The starting design is an 89-residue minibinder that rests its second and third helices against a ribosome recycling factor domain-containing protein from the Parcubacteria group.

Target sequence: MEPIKQIINNIKPNLERIVEFLRKEFMNFHAGQVSADAIGEIEVSCYGSLMPIIQLGTIRRPEGGVLVIEPWDKSILKDIQKAISITVSNLSVSSDGDVVRVSAPALTKENRQALIRELHQILEEARISIRGQRELAWKEIQDMERIKEITEDDKFRAKDELQKIIDQYNETVEGMGGLKEKEISG

Starting design: DEDREEFNREMDSYRDELERLMRRVASFEGNRRFRRPSDFLSRLLRIAFEYLDEARRGGRRRALRQFQRLLRAAEQILDKAEEDLDDDD

The two are predicted to dock like this:
Amino acid sequence: MEPIKQIINNIKPNLERIVEFLRKEFMNFHAGQVSADAIGEIEVSCYGSLMPIIQLGTIRRPEGGVLVIEPWDKSILKDIQKAISITVSNLSVSSDGDVVRVSAPALTKENRQALIRELHQILEEARISIRGQRELAWKEIQDMERIKEITEDDKFRAKDELQKIIDQYNETVEGMGGLKEKEISG
Amino acid sequence: DEDREEFNREMDSYRDELERLMRRVASFEGNRRFRRPSDFLSRLLRIAFEYLDEARRGGRRRALRQFQRLLRAAEQILDKAEEDLDDDD
């Protein structure tokens, strides 16, 4: 049924935004190592354009806890440093004329516990947002049945389809949270 | 007229310089060691070409300055890459 398909398609961008919000928030949870992949995806304003760090130079980890970014063009070192500082909080970012060095402070047991509590709070906010999207879509489906645009059978099939999509996003959020909590715990 | 002809000759000279740098980047084709810097240089020179096009069409000094900056950056990276290749031999 085309109207039901439209309702479900309308919530998918919002569900993707919730997952993207979590991904960005998780960049701020540092467990003593900075993700090279996450840093590599940060877009730098340079050359009148936006380019991800991975396209501007090499990223290496010579000593485990420090990420070293060596751009092929040294003139953009400050642009890279600025982009990282704007995008990710609680990182030590410095440059020495040839490279940008990025590290996270070591976590104490107390700081680790505080991060896990914050992680759980952010995950709960995401779950609430997903539940809100389900409720909005369900209300639209019910309204369509009330005005006879779909049948009662159509409504229940739509409910099942909606729940399958919501379950997929809930599982994604739970998986992201579990991986990040394991990272923080050590 | 004379000013337009001089401007066109200057722009042609810049295009020739850009093309010379593109050929230098192409000389690294097939060399896995320089694949990523070659990819970056190719993108940089395409951006430079766009600025040269803009400068040629509109005569804007800002676009020309950006073109020149990108050309100098590309040349420095190429000089370094070619130096690294010679040191390995």
């Amino acid at each position: 049924m085309e109207p039901i398909k439209q309702i479900i398609n309308n919530i998918k961008p919002n569900l993707e935004r919730i997952v993207e919000f979590l991904r960005k928030e998780f960049m701020n949870f540092h467990a003593g190592q900075v993700s090279a992949d996450a840093i590599g995806e940060i877009e730098v304003s340079c050359y009148g354009s936006l380019m991800p760090i991975i396209q501007l130079g090499t990223i290496r980890r010579p000593e485990g806890g420090v990420l070293v970014i060596e751009p092929w063009d040294k003139s953009i070192l400050k642009d890279i440093q600025k982009a990282i500082s704007i995008t990710v909080s609680n990182l030590s970012v410095s440059s020495d004329g040839d490279v940008v060095r990025v590290s996270a402070p070591a976590l104490t047991k107390e700081n680790r516990q505080a991060l896990i509590r914050e992680l759980h709070q952010i995950l709960e906010e995401a779950r609430i947002s997903i539940r809100g999207q389900r409720e909005l879509a369900w209300k639209e489906i019910q309204d369509m049945e009330r005005i006879k645009e779909i049948t009662e059978d159509d409504k229940f099939r739509a409910k099942d389809e909606l729940q399958k999509i919501i379950d997929q996003y809930n599982e994604t959020v739970e998986g992201m949270g579990g991986l990040k909590e394991k990272e923080i715990s050590g | 007229d004379e000013d337009r002809e001089e401007f066109n000759r200057e722009m042609d000279s810049y295009r020739d310089e850009l093309e010379r740098l593109m050929r230098r980047v192409a000389s690294f084709e097939g060399n896995r060691r320089f694949r990523r810097p070659s990819d970056f240089l190719s993108r940089l020179l395409r951006i430079a070409f766009e600025y040269l096009d803009e400068a040629r069409r509109g005569g804007r000094r800002r676009a020309l300055r950006q073109f020149q900056r990108l050309l100098r950056a590309a040349e420095q990276i190429l000089d370094k890459a070619e130096e690294d290749l010679d040191d390995d031999d």

On binder helix 2, Phe40 lies among the target's Tyr47, Met51, Leu56, Trp72 and Asp73. Binder Arg36 hydrogen-bonds to the backbone of target Ile54 and Gly57 and, with its neighbour Pro37, leans on target Trp72, while binder Arg43 meets target Met51. The binder's Leu44 and Leu70 pack against target Tyr47, whose backbone forms a hydrogen bond with binder Tyr51. On helix 3, Ile77 covers target Trp72 and Asp73.

All structures and binding outcomes here are computed predictions, not measurements. Each step edits the incumbent, the best binder so far.

## Step 1: positions 37, 70 and 77

Under Pro37Val+Leu70Gln+Ile77Phe, predicted binding is severely impaired. No reliable pose emerges, so the cause is uncertain. Glutamine brings a polar amide to a hydrophobic contact with target Tyr47, while valine and the bulkier phenylalanine may disturb the fit around target Trp72.

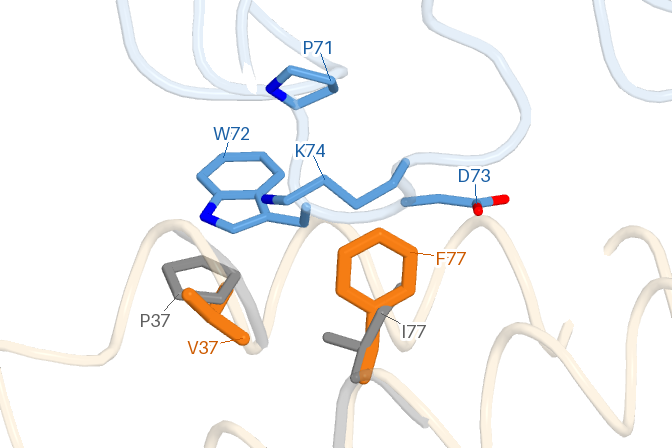
Ile77Phe and Pro37Val laid onto the earlier pose, with old side chains in gray, new ones in orange, and target Pro71, Trp72, Asp73 and Lys74 in blue. Throughout, dashed lines are the polar contacts of just the one model drawn; the text follows the consensus of the predictions, so the two can differ.

## Step 2: positions 46, 70 and 76

The model suggests that Arg46Glu+Leu70Ile+Gln76Arg leaves affinity higher than before. Whereas Gln76 has no lasting partner, Arg76 forms a salt bridge with target Asp73. Ile70 keeps the packing against target Tyr47, and position 46 stays out of the interface. The charge pair is a plausible cause, though it is not tested alone. This variant becomes the incumbent.

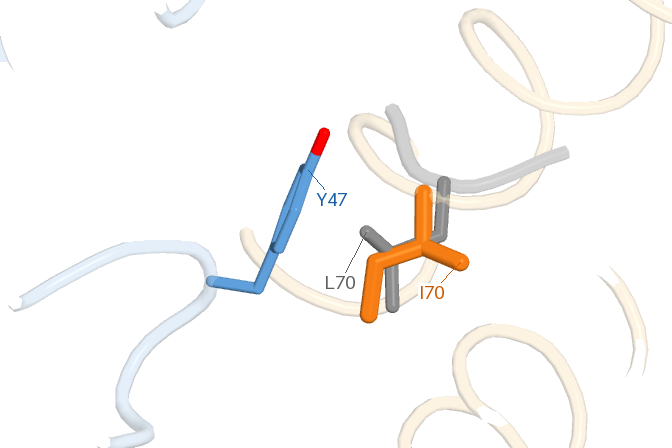
Leu70Ile beside target Tyr47.

## Step 3: positions 40, 51 and 69

With Phe40Met+Tyr51Phe+Arg69Tyr, the binder is expected to bind about as before. Met40 keeps target Tyr47, Leu56 and Trp72, exchanging Met51 and Asp73 for Gln55. Phe51, lacking a hydroxyl, loses the backbone hydrogen bond and rests on target Gly48. Tyr69 trades a salt bridge with target Asp79 for packing on Tyr47 and a hydrogen bond to Ser75. Binder Ala73 and Arg76 also reach target Tyr47 and Ser75, respectively. Gains appear to offset losses, and the incumbent stays.

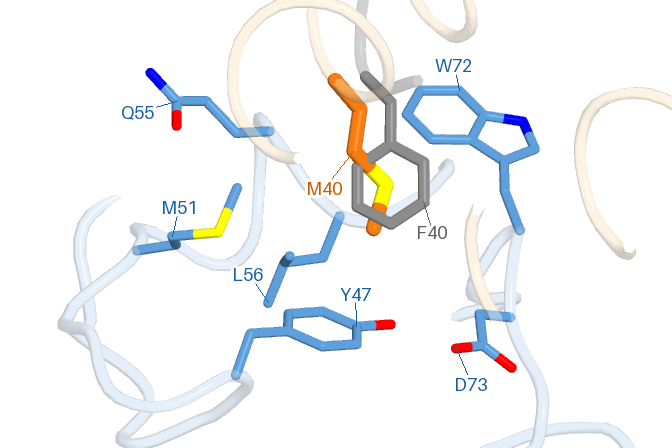
Phe40Met among target Tyr47, Met51, Gln55, Leu56, Trp72 and Asp73.

## Step 4: position 44

Modelled binding under Leu44Phe is greatly impaired. Both side chains pack against target Tyr47, so the contacts alone do not explain the loss. The rigid ring may fit poorly in a space that suits leucine.

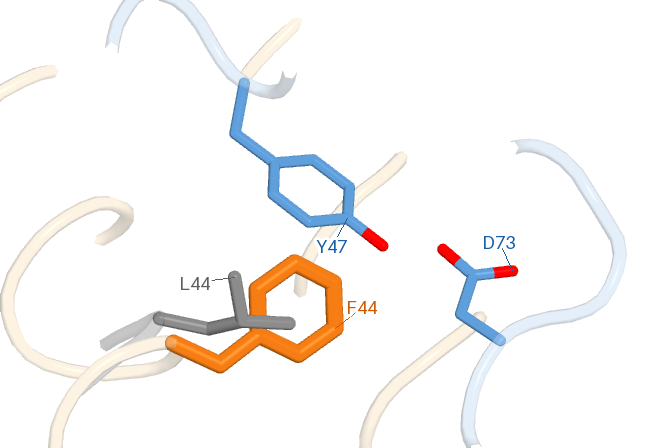
Leu44Phe with target Tyr47 and Asp73.

## Step 5: positions 36, 70 and 73

The model suggests that Arg36Met+Ile70Ala+Ala73Leu leaves affinity far lower. The binder can no longer be placed with confidence. Methionine cannot reproduce arginine's hydrogen bonds to the target backbone, alanine offers target Tyr47 less surface, and leucine adds bulk where binder Ala73 only grazes target Asp73. Any of these could contribute.

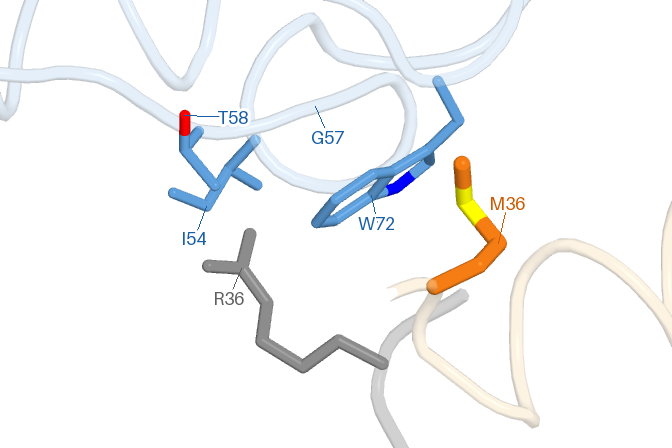
Arg36Met superposed on the earlier pose, with target Ile54, Gly57, Thr58 and Trp72.

## Step 6: position 44

Carrying Leu44Tyr, the binder is predicted to bind much less readily. Leucine's packing against target Tyr47 gives way to an uncertain pose. Together with the phenylalanine result, this suggests that an aromatic ring is unsuitable here, with or without a hydroxyl.

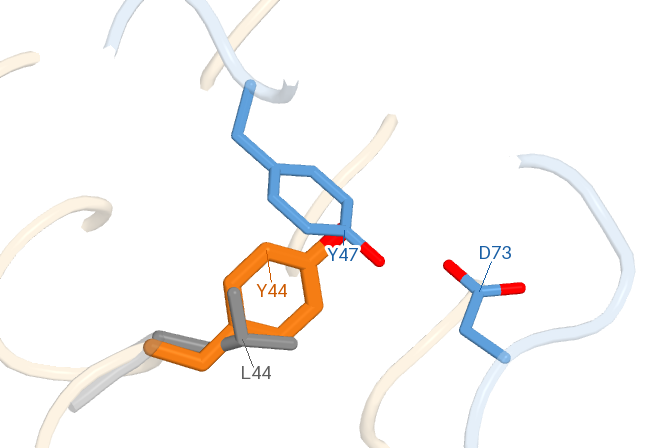
Leu44Tyr laid onto the earlier pose, near target Tyr47 and Asp73.

## Step 7: positions 51, 70 and 73

Computed binding under Tyr51Asn+Ile70Ala+Ala73Ile is impaired. The shorter Asn51 loses the backbone hydrogen bond and only brushes target Tyr47, and Ala70 loses steady contact. Ile73 now packs against target Tyr47 and Asp73, and binder Ile47 reaches target Ser49 and Met51, but binder Ile77 leaves Asp73. The new packing apparently fails to repay what is lost.

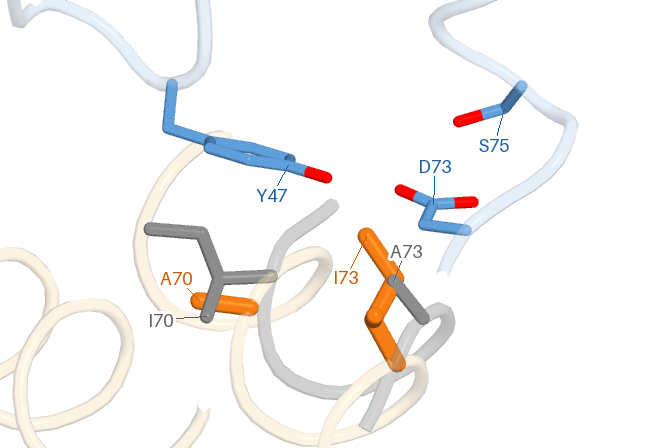
Ala73Ile and Ile70Ala with target Tyr47, Asp73 and Ser75.

## Step 8: positions 44, 51 and 76

According to the model, Leu44Lys+Tyr51His+Arg76Lys leaves affinity much lower than before. There is no dependable pose to inspect. Lys44 would put a charge into the hydrophobic contact with target Tyr47, His51 may fall short of that residue's backbone, and Lys76 retains the positive charge but lacks arginine's geometry for pairing with target Asp73.

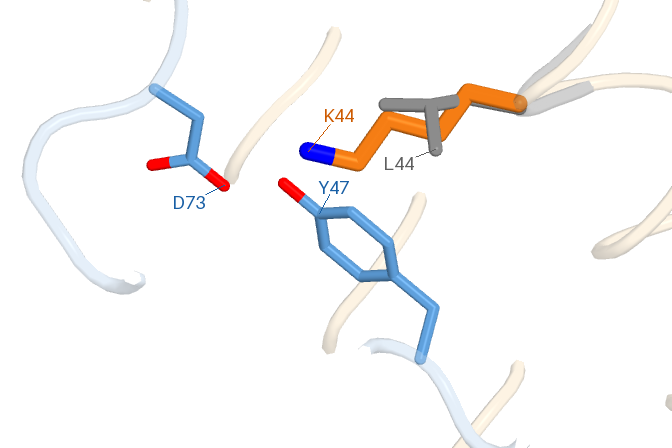
Leu44Lys superposed on the earlier pose, with target Tyr47 and Asp73.

## Step 9: positions 40, 69 and 70

With Phe40Gln+Arg69Phe+Ile70Val, the binder is expected to bind far less readily. Its placement becomes uncertain. A polar glutamine probably suits the target's Tyr47, Met51, Leu56 and Trp72 poorly, but Phe69 also cannot keep the salt bridge with target Asp79, and Val70 offers Tyr47 a smaller surface.

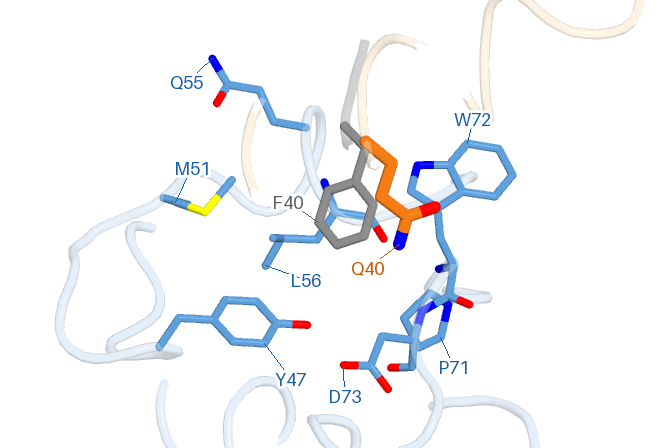
Phe40Gln laid onto the earlier pose, among target Tyr47, Met51, Gln55, Leu56, Pro71, Trp72 and Asp73.

## Step 10: position 66

Predicted binding under Gln66Leu is improved. Glutamine at this helix 3 position makes no stable contact, whereas leucine packs against Tyr47 and Gly48 in a target loop. The gain belongs to this edit alone and probably comes from extending the hydrophobic surface around Tyr47. Leu66 is carried forward in the new incumbent.

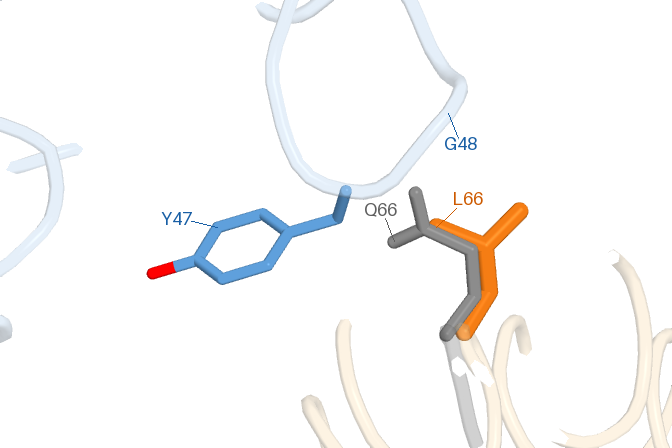
Gln66Leu beside target Tyr47 and Gly48.

## Step 11: positions 31, 33 and 52

The model suggests that Asn31Arg+Arg33Ala+Leu52Gly leaves affinity far lower. None of these positions holds the target before or after, yet binder Tyr51 loses its hydrogen bond to the backbone of target Tyr47. A flexible glycine next to Tyr51 may loosen helix 2, although the loop edits could also matter.

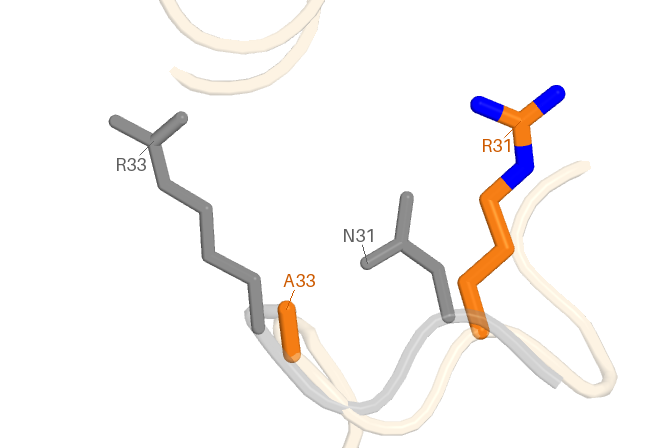
Asn31Arg and Arg33Ala, with no target residue close enough to draw.

## Step 12: position 29

Bearing Glu29Pro, the binder is predicted to bind less readily. Neither residue at this loop position engages the target, but binder Leu66 loses its packing against target Tyr47. Proline may restrict the loop and shift the helices; the lost contact need not itself be the cause.

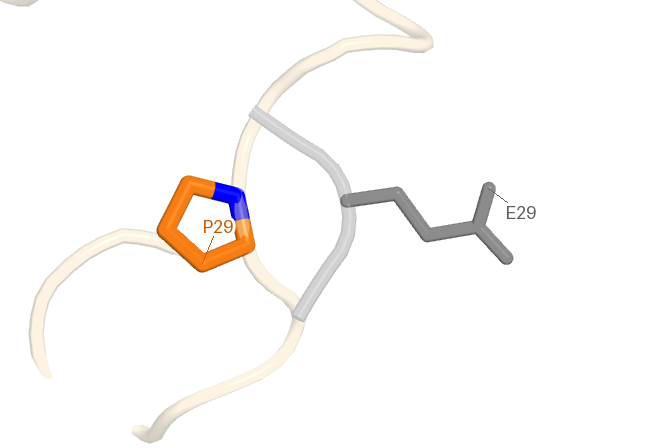
Glu29Pro, with no target residue near enough to show.

## Step 13: positions 39, 72 and 87

Modelled binding under Asp39Pro+Arg72Ala+Asp87Ala is impaired. The edited positions make no lasting target contact in either form. However, binder Arg36 loses its hydrogen bonds to target Ile54 and Gly57, and binder Leu66 leaves target Gly48. Proline, which lacks a backbone amide hydrogen, may distort helix 2 near Arg36, though its effect is not isolated.

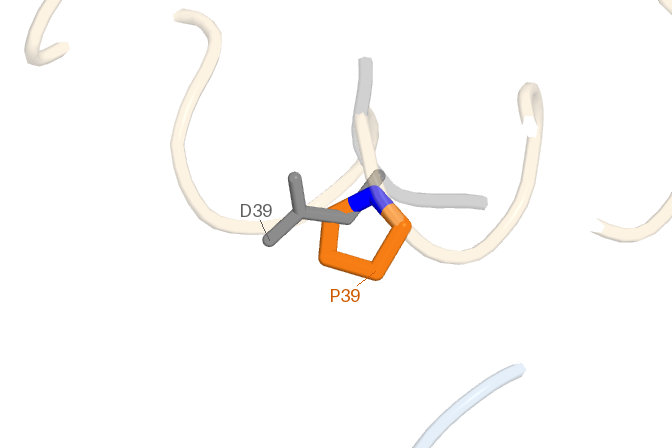
Asp39Pro, with no target residue within drawing range.

## Step 14: position 77

The model suggests that Ile77Val leaves affinity about where it was. Valine, also β-branched but a carbon smaller, still packs against target Trp72 and Asp73. Binder Leu66 slips off target Tyr47, here without evident cost. The incumbent keeps isoleucine.

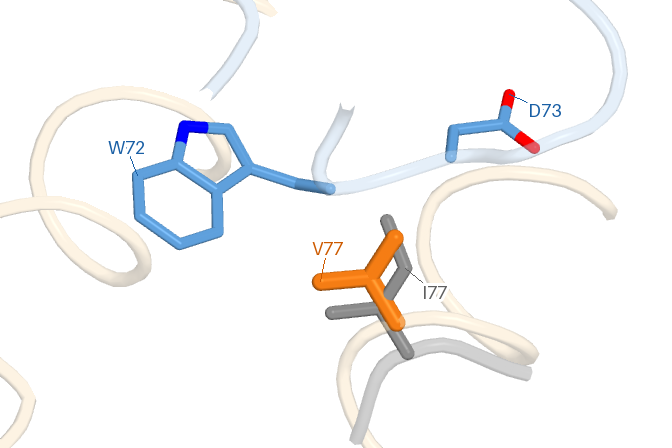
Ile77Val beside target Trp72 and Asp73.

## Step 15: position 2

With Glu2Pro, the binder is expected to bind much as before. Neither residue engages the target, and proline is generally easy to accommodate at the start of a helix. The edit is not retained.

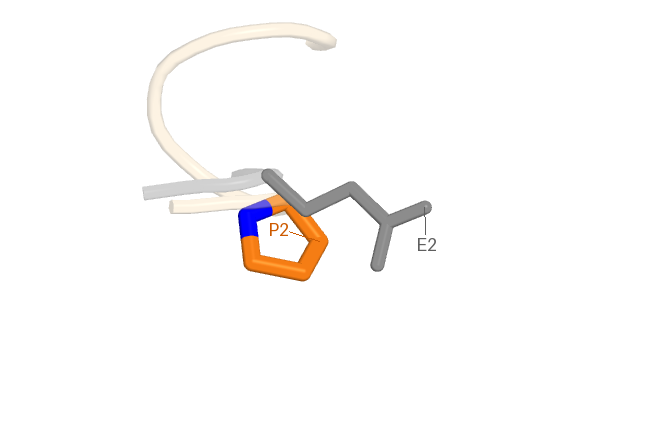
Glu2Pro, with no target residue close enough to draw.

## Step 16: position 3

Predicted binding under Asp3Ser is essentially preserved. This helix 1 position lies outside the interface with either side chain, so its charge appears dispensable. The incumbent is unchanged.

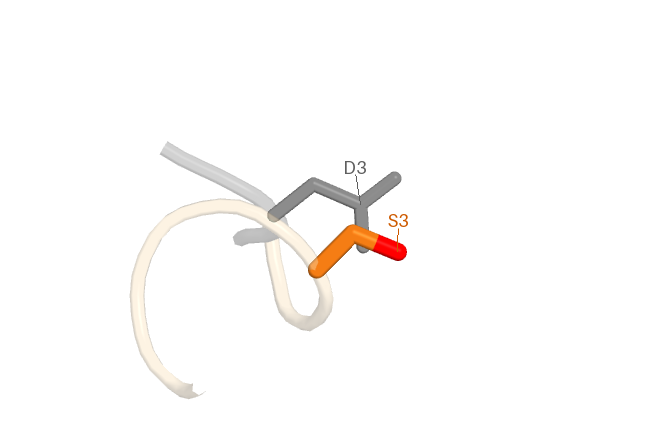
Asp3Ser, with no target residue near enough to show.

## Step 17: positions 44, 66 and 69

In the model, Leu44Val+Leu66Ala+Arg69Ile leaves affinity far lower than before. No trustworthy pose results. Shortening both leucines probably strips packing from the target's Tyr47 loop. Arg69 by now only skims target Tyr47, Ser75, Ile76 and Asp79, but its replacement cannot be ruled out as a cause.

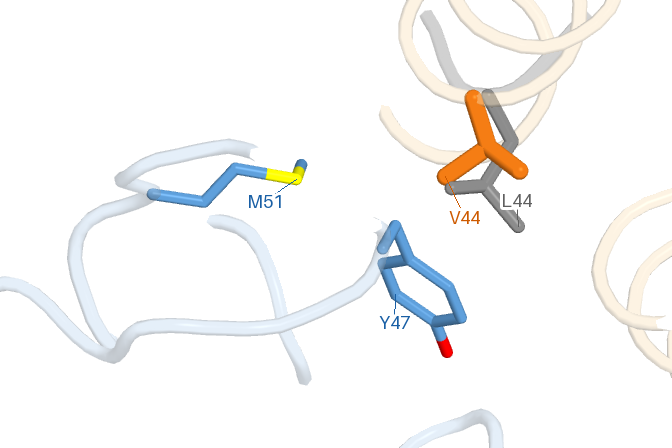
Leu44Val laid onto the earlier pose, with target Tyr47 and Met51.

## Step 18: positions 36, 40 and 69

Carrying Arg36Phe+Phe40Ser+Arg69Thr, the binder is predicted to bind much less readily. Again, no convincing arrangement is found. The Phe36 side chain cannot hydrogen-bond to target Ile54 and Gly57, and the small, polar Ser40 would leave the hydrophobic patch largely uncovered. These seem likelier causes than losing the glancing contacts of Arg69, though the effects are not separated.

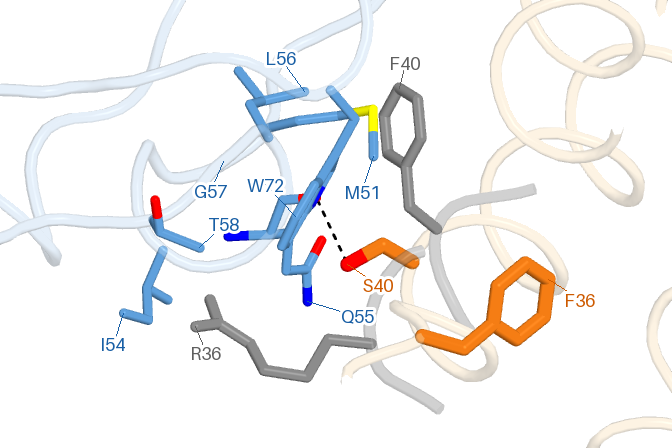
Phe40Ser and Arg36Phe superposed on the earlier pose, with target Met51, Ile54, Gln55, Leu56, Gly57, Thr58 and Trp72.

## The final design and the target's preferences

The best design is Arg46Glu+Gln66Leu+Leu70Ile+Gln76Arg, combining steps 2 and 10. Its interface is confidently modelled, and its predicted binding is far better than that of the starting design.

Final design: DEDREEFNREMDSYRDELERLMRRVASFEGNRRFRRPSDFLSRLLEIAFEYLDEARRGGRRRALRLFQRILRAAERILDKAEEDLDDDD

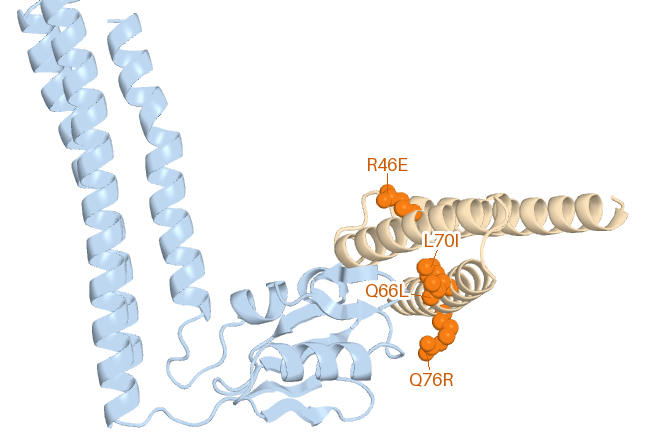
The whole final complex, with the target in pale blue, the binder in pale orange, and side chains that differ from the start as orange spheres.

The predictions favor a binder that surrounds target Tyr47 with medium-sized aliphatic side chains: Leu44, Leu66 and Ile70. The evidence is clearest for the leucines, since both positions are tested alone. Position 40 calls for a large hydrophobic residue spanning target Tyr47, Met51, Leu56 and Trp72; phenylalanine serves, and methionine is tolerated in one combination. Binder Pro37 and either isoleucine or valine at 77 cover target Trp72, while binder Arg43 rests on target Met51.

Around this core, the favored polar contacts run from binder Arg36 to the backbone of target Ile54 and Gly57, from binder Tyr51 to the backbone of target Tyr47 and Gly48, and from binder Arg76 to the carboxylate of target Asp73. Support for these comes only from combined edits.

The predictions disfavor aromatic rings at position 44 and, less directly, small or polar replacements within the hydrophobic core or the removal of Arg36. They also caution against proline in the loop before helix 2, and possibly proline or glycine within that helix, where even residues that do not touch the target may keep the interface in place.